# Side-chain swaps in a nanobody against glucose-inhibited division protein B

The target is glucose-inhibited division protein B from an unclassified Veillonella.

Target sequence: MGLHKVTTLHGRAEDISHDSAHREAYDLVTSRAVARLPVLLEWALPYVKQNGYMVALKGAAYEEEMAEASKALKILKGSIEQVKPVQLPTLDDKRAIIYIKKTGVTPKLYPRKPKDIKTKPLV

Starting nanobody, numbered sequentially along the chain: QVQLQESGGGLVQAGGSLRLSCAASGNTDSIIGMGWYRQAPGKEREFVAGILEEFTLYADSVKGRFTISRDNAKNTVYLQMNSLKPEDTAVYYCAARLEENLDKYWGQGTQVTVSS

Here is the predicted structure of the unmutated complex.
Amino acid sequence: MGLHKVTTLHGRAEDISHDSAHREAYDLVTSRAVARLPVLLEWALPYVKQNGYMVALKGAAYEEEMAEASKALKILKGSIEQVKPVQLPTLDDKRAIIYIKKTGVTPKLYPRKPKDIKTKPLV
Amino acid sequence: QVQLQESGGGLVQAGGSLRLSCAASGNTDSIIGMGWYRQAPGKEREFVAGILEEFTLYADSVKGRFTISRDNAKNTVYLQMNSLKPEDTAVYYCAARLEENLDKYWGQGTQVTVSS
């Protein structure tokens, strides 16, 4: 496995990813934030090197979130490569791990200001 | 620009089946995703099923009962609805997203009514 630089996002990522030291600097970015997938994509993809990955753990509505993410994926230059359903020990706690490949350079406008990301998500 | 025309709605008894079609015309080569949404009286429009790349995606409430598919030309998507319940009663809308401007386009909707 050729993972040389890895980070985990915990919020307020938008200011840091405009810094050239961090922008598109990571081979792998993971996210467990409770935001909808289009919002997570806008926060995370600007950190990911081309051909690197974003990995997201999503809850039961992950298929709906995937369906609403097509605009964000195109704008931010990502592609869903794999979806790995997981069943937790409880009966109703359905989840999935979503692997998103970075397919190009994210335009410099993104991520937008936190208010815009939250109130006008890329859906 | 793309135009979406739904068909196949109607009245059906609970437990029955319907097949919805959505024919796309116009700039269909730039469609990057298509799907079905529905809106029951007094409720907000909700996701039903969609196709994104090779993924077929379903809302939990319809999974196992509904199947989305498309023909080889990618100009028409279908929604096979089996084991229909009164709760499935709604206007069903086709939606498509175009790569050119990333806008989402909607059909005019087709009524599905499931009687008990």

Every structure and change in binding described here is computed, not measured.

## Trial 1

Binding with phenylalanine 55 to tyrosine, leucine 57 to tyrosine and tyrosine 58 to leucine is predicted to worsen sharply against the starting design. In the starting binder's CDR2 loop, Phe55 rests against target Met66, Ile80 and Val83, Leu57 lies on target Glu63, Met66 and Ala67, and the Tyr58 backbone hydrogen-bonds to that same Glu63. The variant cannot be placed reliably on the target. The new tyrosines may crowd a largely nonpolar patch, but no single swap can be blamed, and all are dropped.

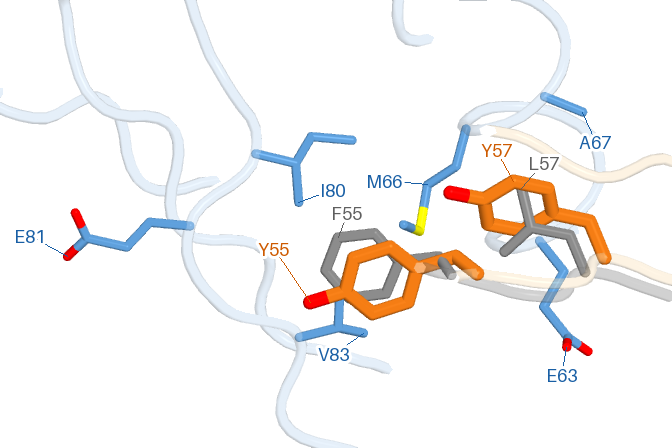
Leucine 57 to tyrosine and phenylalanine 55 to tyrosine near target Glu63, Met66 and Ile80, with old side chains gray, new ones orange and target residues blue. These views use one predicted model apiece and draw its polar contacts as dashes; the text goes by what most predictions agree on, which may be fewer bonds.

## Trial 2

The variant is phenylalanine 55 to leucine. Predicted verdict: an impaired binder. Leu55 still meets target Ile80 but loses Met66 and Val83. Both side chains are hydrophobic, so the difference is probably reach and shape: the ring spans from the target's helix to its strand, and leucine does not. The starting design stays.

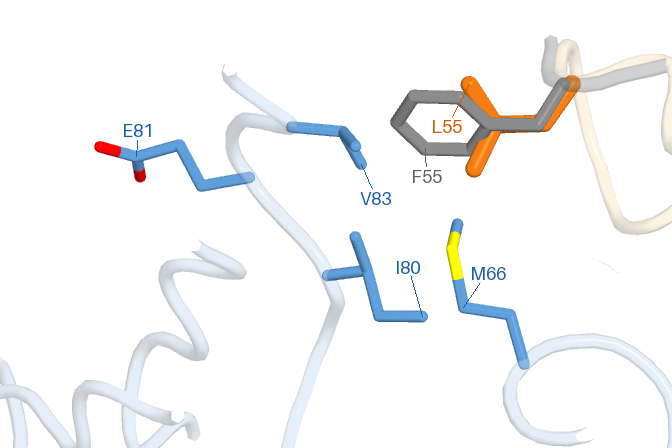
Phenylalanine 55 to leucine, with target Met66, Ile80 and Val83.

## Trial 3

Following glycine 33 to phenylalanine and aspartate 103 to asparagine, the complex shows improved predicted binding. In CDR1, Gly33 has no lasting contact, whereas Phe33 settles on target Ala67. In CDR3, Asp103 also lacks a steady partner, and Asn103 only grazes target Lys71. Covering alanine's small nonpolar surface with a ring is a plausible source of the gain, though the swaps are not tested apart. Both carry forward into the best design so far.

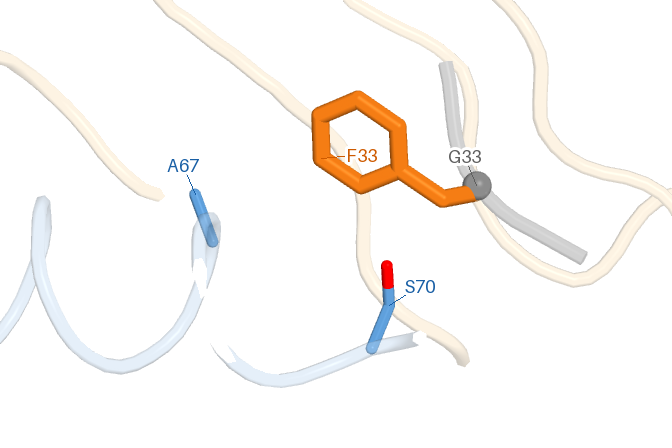
Glycine 33 to phenylalanine, with target Ala67 and Ser70.

## Trial 4

With phenylalanine 55 to lysine and arginine 97 to isoleucine, modelled binding worsens greatly. Lys55 touches target Ile80 and hydrogen-bonds to its backbone, but gives up Met66 and Val83. In CDR3, Arg97 hydrogen-bonds to target Ser70 and lies along Ser70 and Lys71, while Ile97 hardly reaches Ser70. The binder also shifts, and its Glu99 stops packing against target Lys74. Weakening two anchors at once may explain the size of the loss. Neither swap is kept.

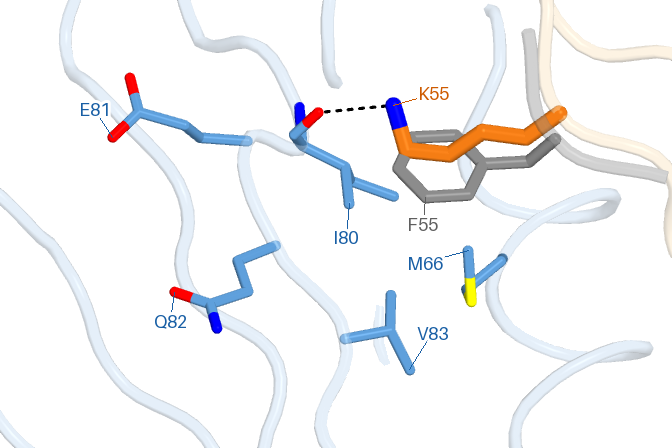
Phenylalanine 55 to lysine, with target Met66, Ile80 and Val83.

## Trial 5

This variant combines leucine 57 to serine and glutamate 99 to aspartate. Computed verdict: a weaker binder. Ser57 stays against target Glu63 and hydrogen-bonds to its backbone, but leaves Met66 and Ala67. In CDR3, Asp99 preserves the packing and salt bridge with target Lys74. Elsewhere, binder Glu53 gains a hydrogen bond to target Ser79, and binder Lys63 gains packing against target Glu63. These additions apparently fail to repay the lost nonpolar contact, although the shorter acid at 99 may also cost something. Both swaps are dropped.

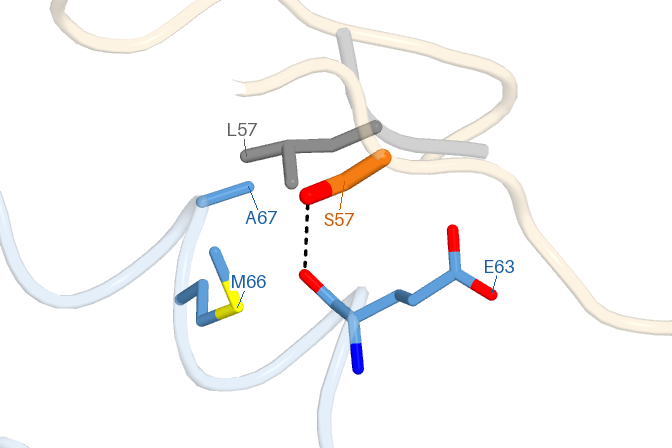
Leucine 57 to serine, with target Glu63, Met66 and Ala67.

## Trial 6

Following leucine 57 to glutamine, the complex shows severely impaired binding in the prediction. Leu57 covers target Glu63, Met66 and Ala67, and with glutamine no dependable arrangement of the two proteins emerges. A likely reason is that an amide must shed water to sit on the methionine and alanine, whose side chains offer it little in return. Leu57 stays.

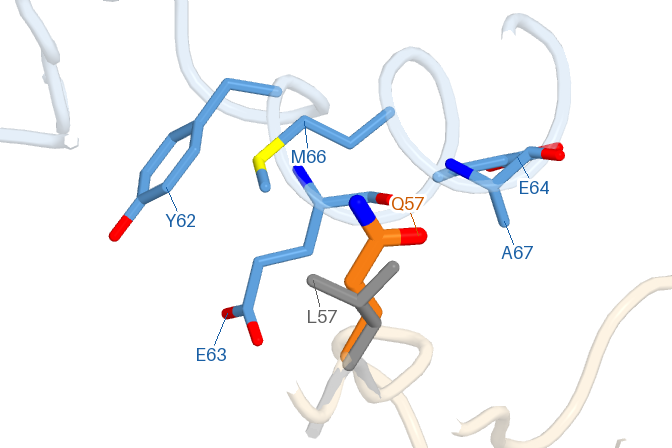
Leucine 57 to glutamine, laid onto the earlier design's pose beside target Glu63, Met66 and Ala67.

## Trial 7

Binding with leucine 57 to isoleucine, arginine 97 to histidine and glutamate 99 to glutamine is expected to worsen steeply. The variant's placement is too uncertain to give new contacts. Isoleucine branches closer to the backbone than leucine, histidine lacks arginine's reach along target Ser70 and Lys71, and neutral glutamine cannot form the salt bridge to target Lys74. Any of these could contribute, and none is kept.

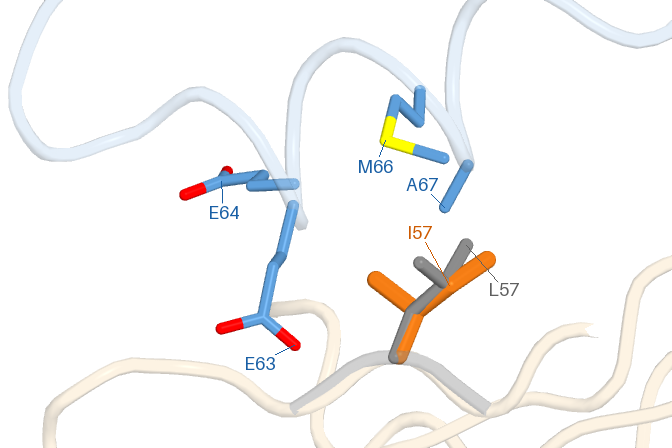
Leucine 57 to isoleucine, overlaid on the earlier pose with target Glu63, Met66 and Ala67.

## Trial 8

The variant is leucine 57 to glutamate. Predicted verdict: a much poorer binder. Leucine's fit against the target helix gives way to a complex with no trustworthy geometry. A carboxylate here would face nonpolar Met66 and Ala67 and sit near the target's acidic Glu63 and Glu64, so charge burial and repulsion are both plausible costs. The swap is dropped.

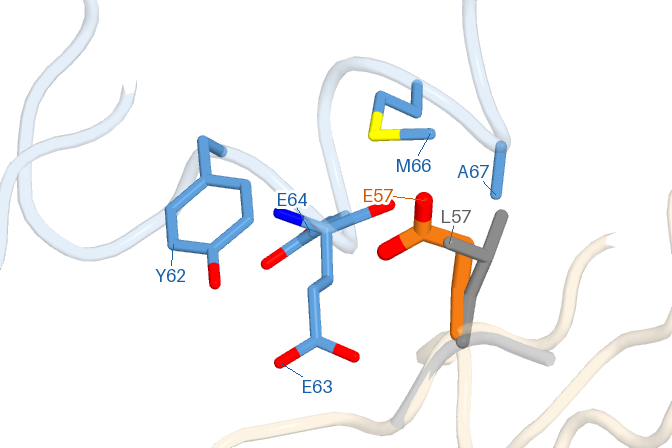
Leucine 57 to glutamate, overlaid on the earlier pose with target Glu63, Glu64, Met66 and Ala67.

## Trial 9

After leucine 52 to isoleucine and leucine 57 to tyrosine, the complex shows a large loss of predicted binding. Leu52, in CDR2, only brushes target Met66, Ser70, Leu73 and Ile80, while Leu57 sits firmly on the helix. The variant has no reliable docking position. Tyr57 is shared with trial 1, which suggests that its ring fits poorly, but neither trial isolates it. The best design so far is unchanged.

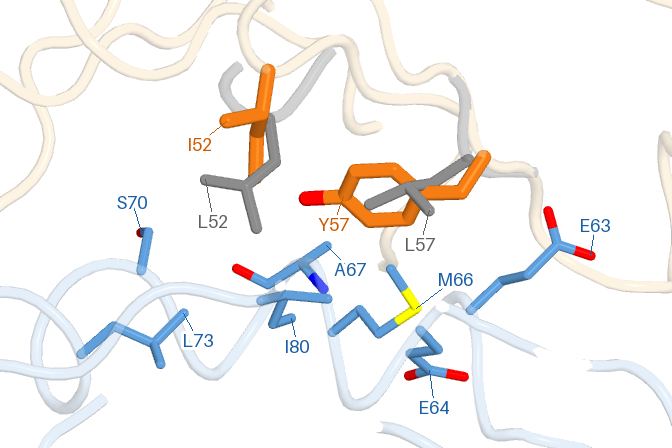
Leucine 57 to tyrosine and leucine 52 to isoleucine, overlaid on the earlier pose with target Glu63, Met66, Ser70 and Ile80.

## Trial 10

Binding with glutamate 53 to glutamine, arginine 97 to threonine and asparagine 103 to glycine is predicted to improve. In CDR2, Glu53 scarcely meets target Ser79, whereas Gln53 hydrogen-bonds to Ser79 and the Ile80 backbone and rests against Ile80. An amide can donate as well as accept hydrogen bonds, which may suit this strand better than a carboxylate does.

Thr97 keeps the hydrogen bond to target Ser70 but loses arginine's packing, and Gly103 gives up a faint contact with target Lys71. Binder Ile32 gains contact with target Ser70. All three swaps carry forward, their separate effects unresolved by this trial.

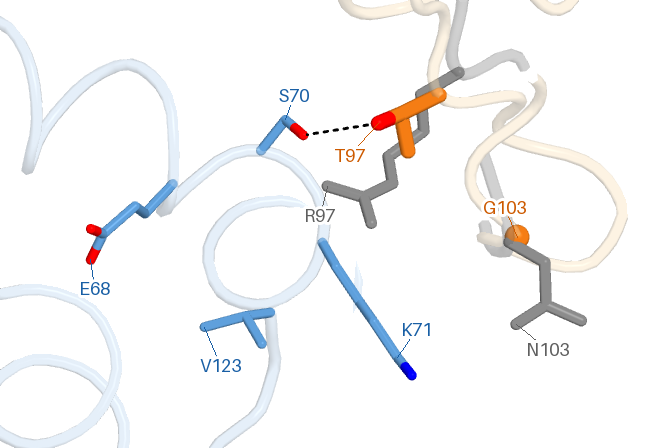
Arginine 97 to threonine and asparagine 103 to glycine, with target Glu68, Ser70 and Lys71.

## Trial 11

The variant is threonine 97 to arginine, a reversal of one of those swaps. Computed verdict: an improved binder. Arg97 retains the hydrogen bond to target Ser70 and restores packing along Ser70 and Lys71, probably thanks to its long side chain. The previous gain therefore seems to come from Gln53, Gly103 or both, in spite of Thr97. Arg97 joins the best design so far.

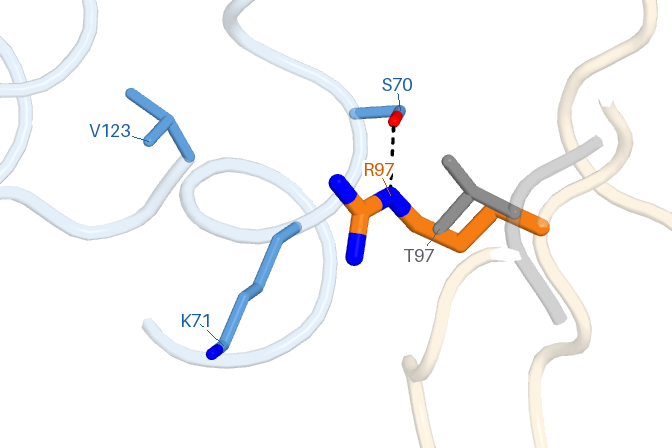
Threonine 97 to arginine, with target Ser70, Lys71 and Val123.

## Trial 12

Following arginine 97 to histidine and glutamate 99 to aspartate, the modelled complex shows far weaker binding. His97 hydrogen-bonds to target Ser70 but, like threonine, loses the packing along Ser70 and Lys71. Asp99 keeps both its packing and its salt bridge with target Lys74. This again suggests that a hydrogen bond is only part of what position 97 supplies, though the contacts do not fully explain so large a drop. Neither swap is kept.

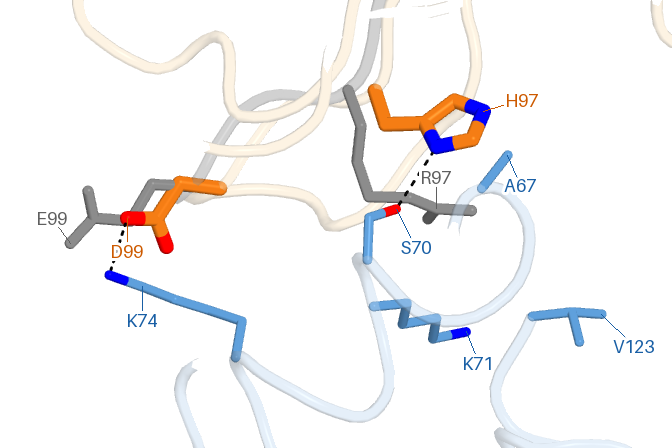
Arginine 97 to histidine and glutamate 99 to aspartate, with target Ser70, Lys71 and Lys74.

## Trial 13

With leucine 102 to glutamate, predicted binding worsens. Leu102, in CDR3, lies across target Lys71, Lys74 and Ile75. Glu102 stays against Lys71 and forms a salt bridge with it, but loses the other two. Lysine has a long nonpolar stem as well as a charged tip, and covering those stems and Ile75 appears to be worth more than the new ion pair. Leu102 stays.

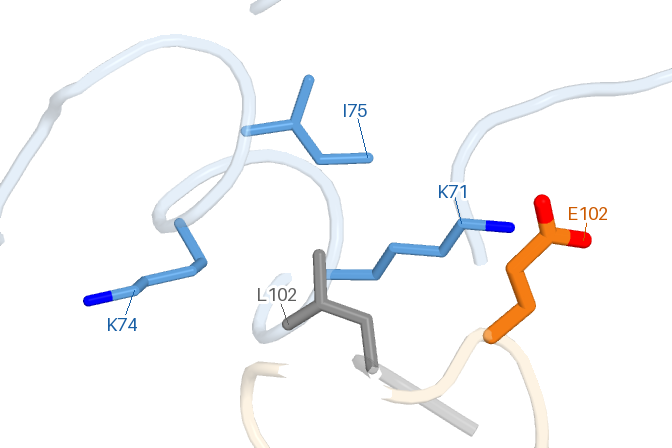
Leucine 102 to glutamate, with target Lys71, Lys74 and Ile75.

## Trial 14

This variant carries leucine 52 to glycine, tyrosine 58 to aspartate and leucine 102 to arginine. Predicted verdict: a greatly impaired binder. No credible binding mode is found, so any explanation rests on the old contacts. Gly52 removes a side chain that now leans on target Ser70, Asp58 brings an acid near target Glu63, and Arg102 puts a positive charge beside target Lys71 and Lys74. Their shares of the loss are unknown, and all are dropped.

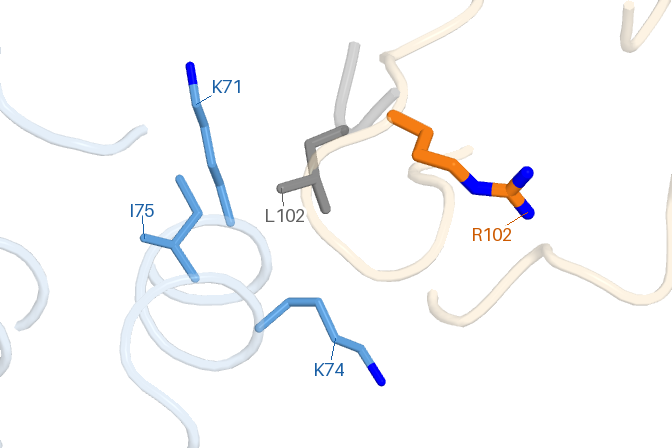
Leucine 102 to arginine, overlaid on the earlier pose with target Lys71, Lys74 and Ile75.

## Trial 15

After phenylalanine 33 to arginine, glutamine 53 to glutamate and phenylalanine 55 to arginine, the complex shows sharply impaired computed binding. The binder can no longer be positioned with confidence. Charged side chains replace the rings that cover target Ala67, Met66, Ile80 and Val83, and the amide that bonds to the target strand is gone. Charge against these nonpolar surfaces is a plausible cause. The best design so far stands.

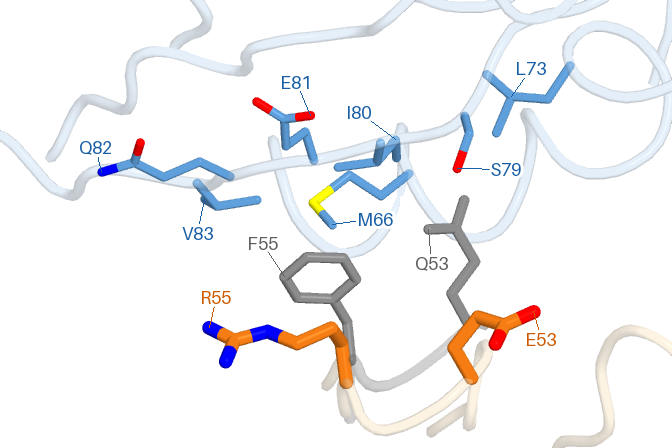
Phenylalanine 55 to arginine and glutamine 53 to glutamate, overlaid on the earlier pose with target Met66, Ser79, Ile80 and Val83.

## Trial 16

Binding with just glutamine 53 to glutamate and phenylalanine 55 to arginine is predicted to worsen greatly. Even with binder Phe33 intact, the complex has no well-defined arrangement. Earlier designs dock with Glu53, so the stronger suspect is Arg55, which would bring a charge to target Met66, Ile80 and Val83. That remains an inference, and both swaps are dropped.

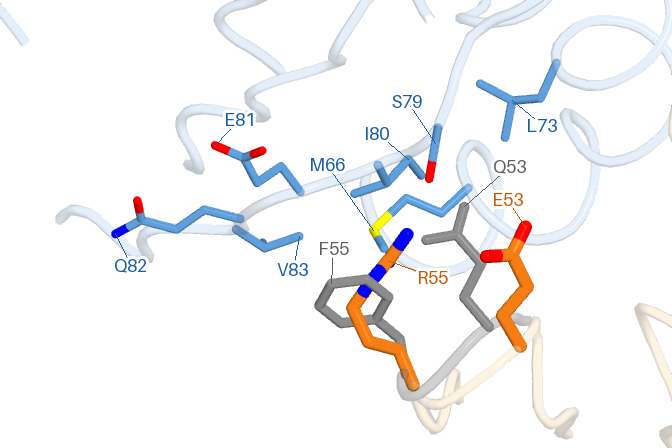
Phenylalanine 55 to arginine and glutamine 53 to glutamate, set on the earlier pose beside target Met66, Ser79, Ile80 and Val83.

## Trial 17

The variant is leucine 52 to isoleucine. Modelled verdict: a weaker binder. Both side chains rest against target Ser70, so the contacts do not explain the difference. Branching nearer the backbone might disturb the local shape of CDR2. Leu52 stays.

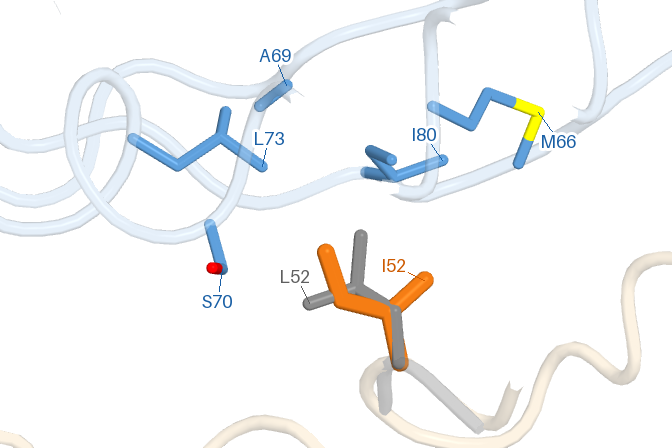
Leucine 52 to isoleucine, with target Met66, Ser70, Leu73 and Ile80.

## The final design and what the target favors

The best design overall comes from trial 11. It differs from the start by glycine 33 to phenylalanine, glutamate 53 to glutamine and aspartate 103 to glycine. It is predicted to bind far better than the starting nanobody, and its interface is modelled with confidence.

Final sequence: QVQLQESGGGLVQAGGSLRLSCAASGNTDSIIFMGWYRQAPGKEREFVAGILQEFTLYADSVKGRFTISRDNAKNTVYLQMNSLKPEDTAVYYCAARLEENLGKYWGQGTQVTVSS

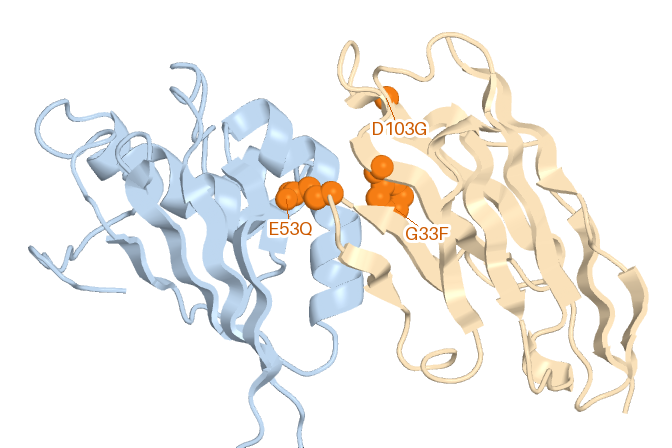
The whole final complex, with the target pale blue, the binder pale orange and the side chains that differ from the start as orange spheres.

The predictions favor closely fitted nonpolar side chains over target Met66, Ala67, Ile80 and Val83. Binder Phe55 and Leu57 have the clearest support, since replacing either alone lowers predicted binding. Binder Phe33 and framework Phe47 add further cover on Ala67. Beside this patch, the favored design offers target Ser79 and the Ile80 backbone a neutral amide, Gln53. Both Phe33 and Gln53 arrive together with changes at position 103, which ends with no steady contact, so their individual benefits are inferred.

Along the target helix from Ser70 to Ile75, the predictions favor Arg97, which adds packing to its hydrogen bond, along with leucine at binder positions 52 and 102. Binder Ile32 also lies on this stretch. The salt bridges from binder Glu99 to target Lys74 and from binder Lys63 to target Glu63 persist, as does the hydrogen bond from the binder's Tyr58 backbone, though none is tested alone.

The changes to avoid, on these predictions, are a smaller or charged residue at 55, a polar one at 57, a shorter one at 97 and a charge at 102. Even leucine to isoleucine carries a cost at 52. Against this target, the predictions favor polar contacts that come on top of existing packing over those gained at its expense.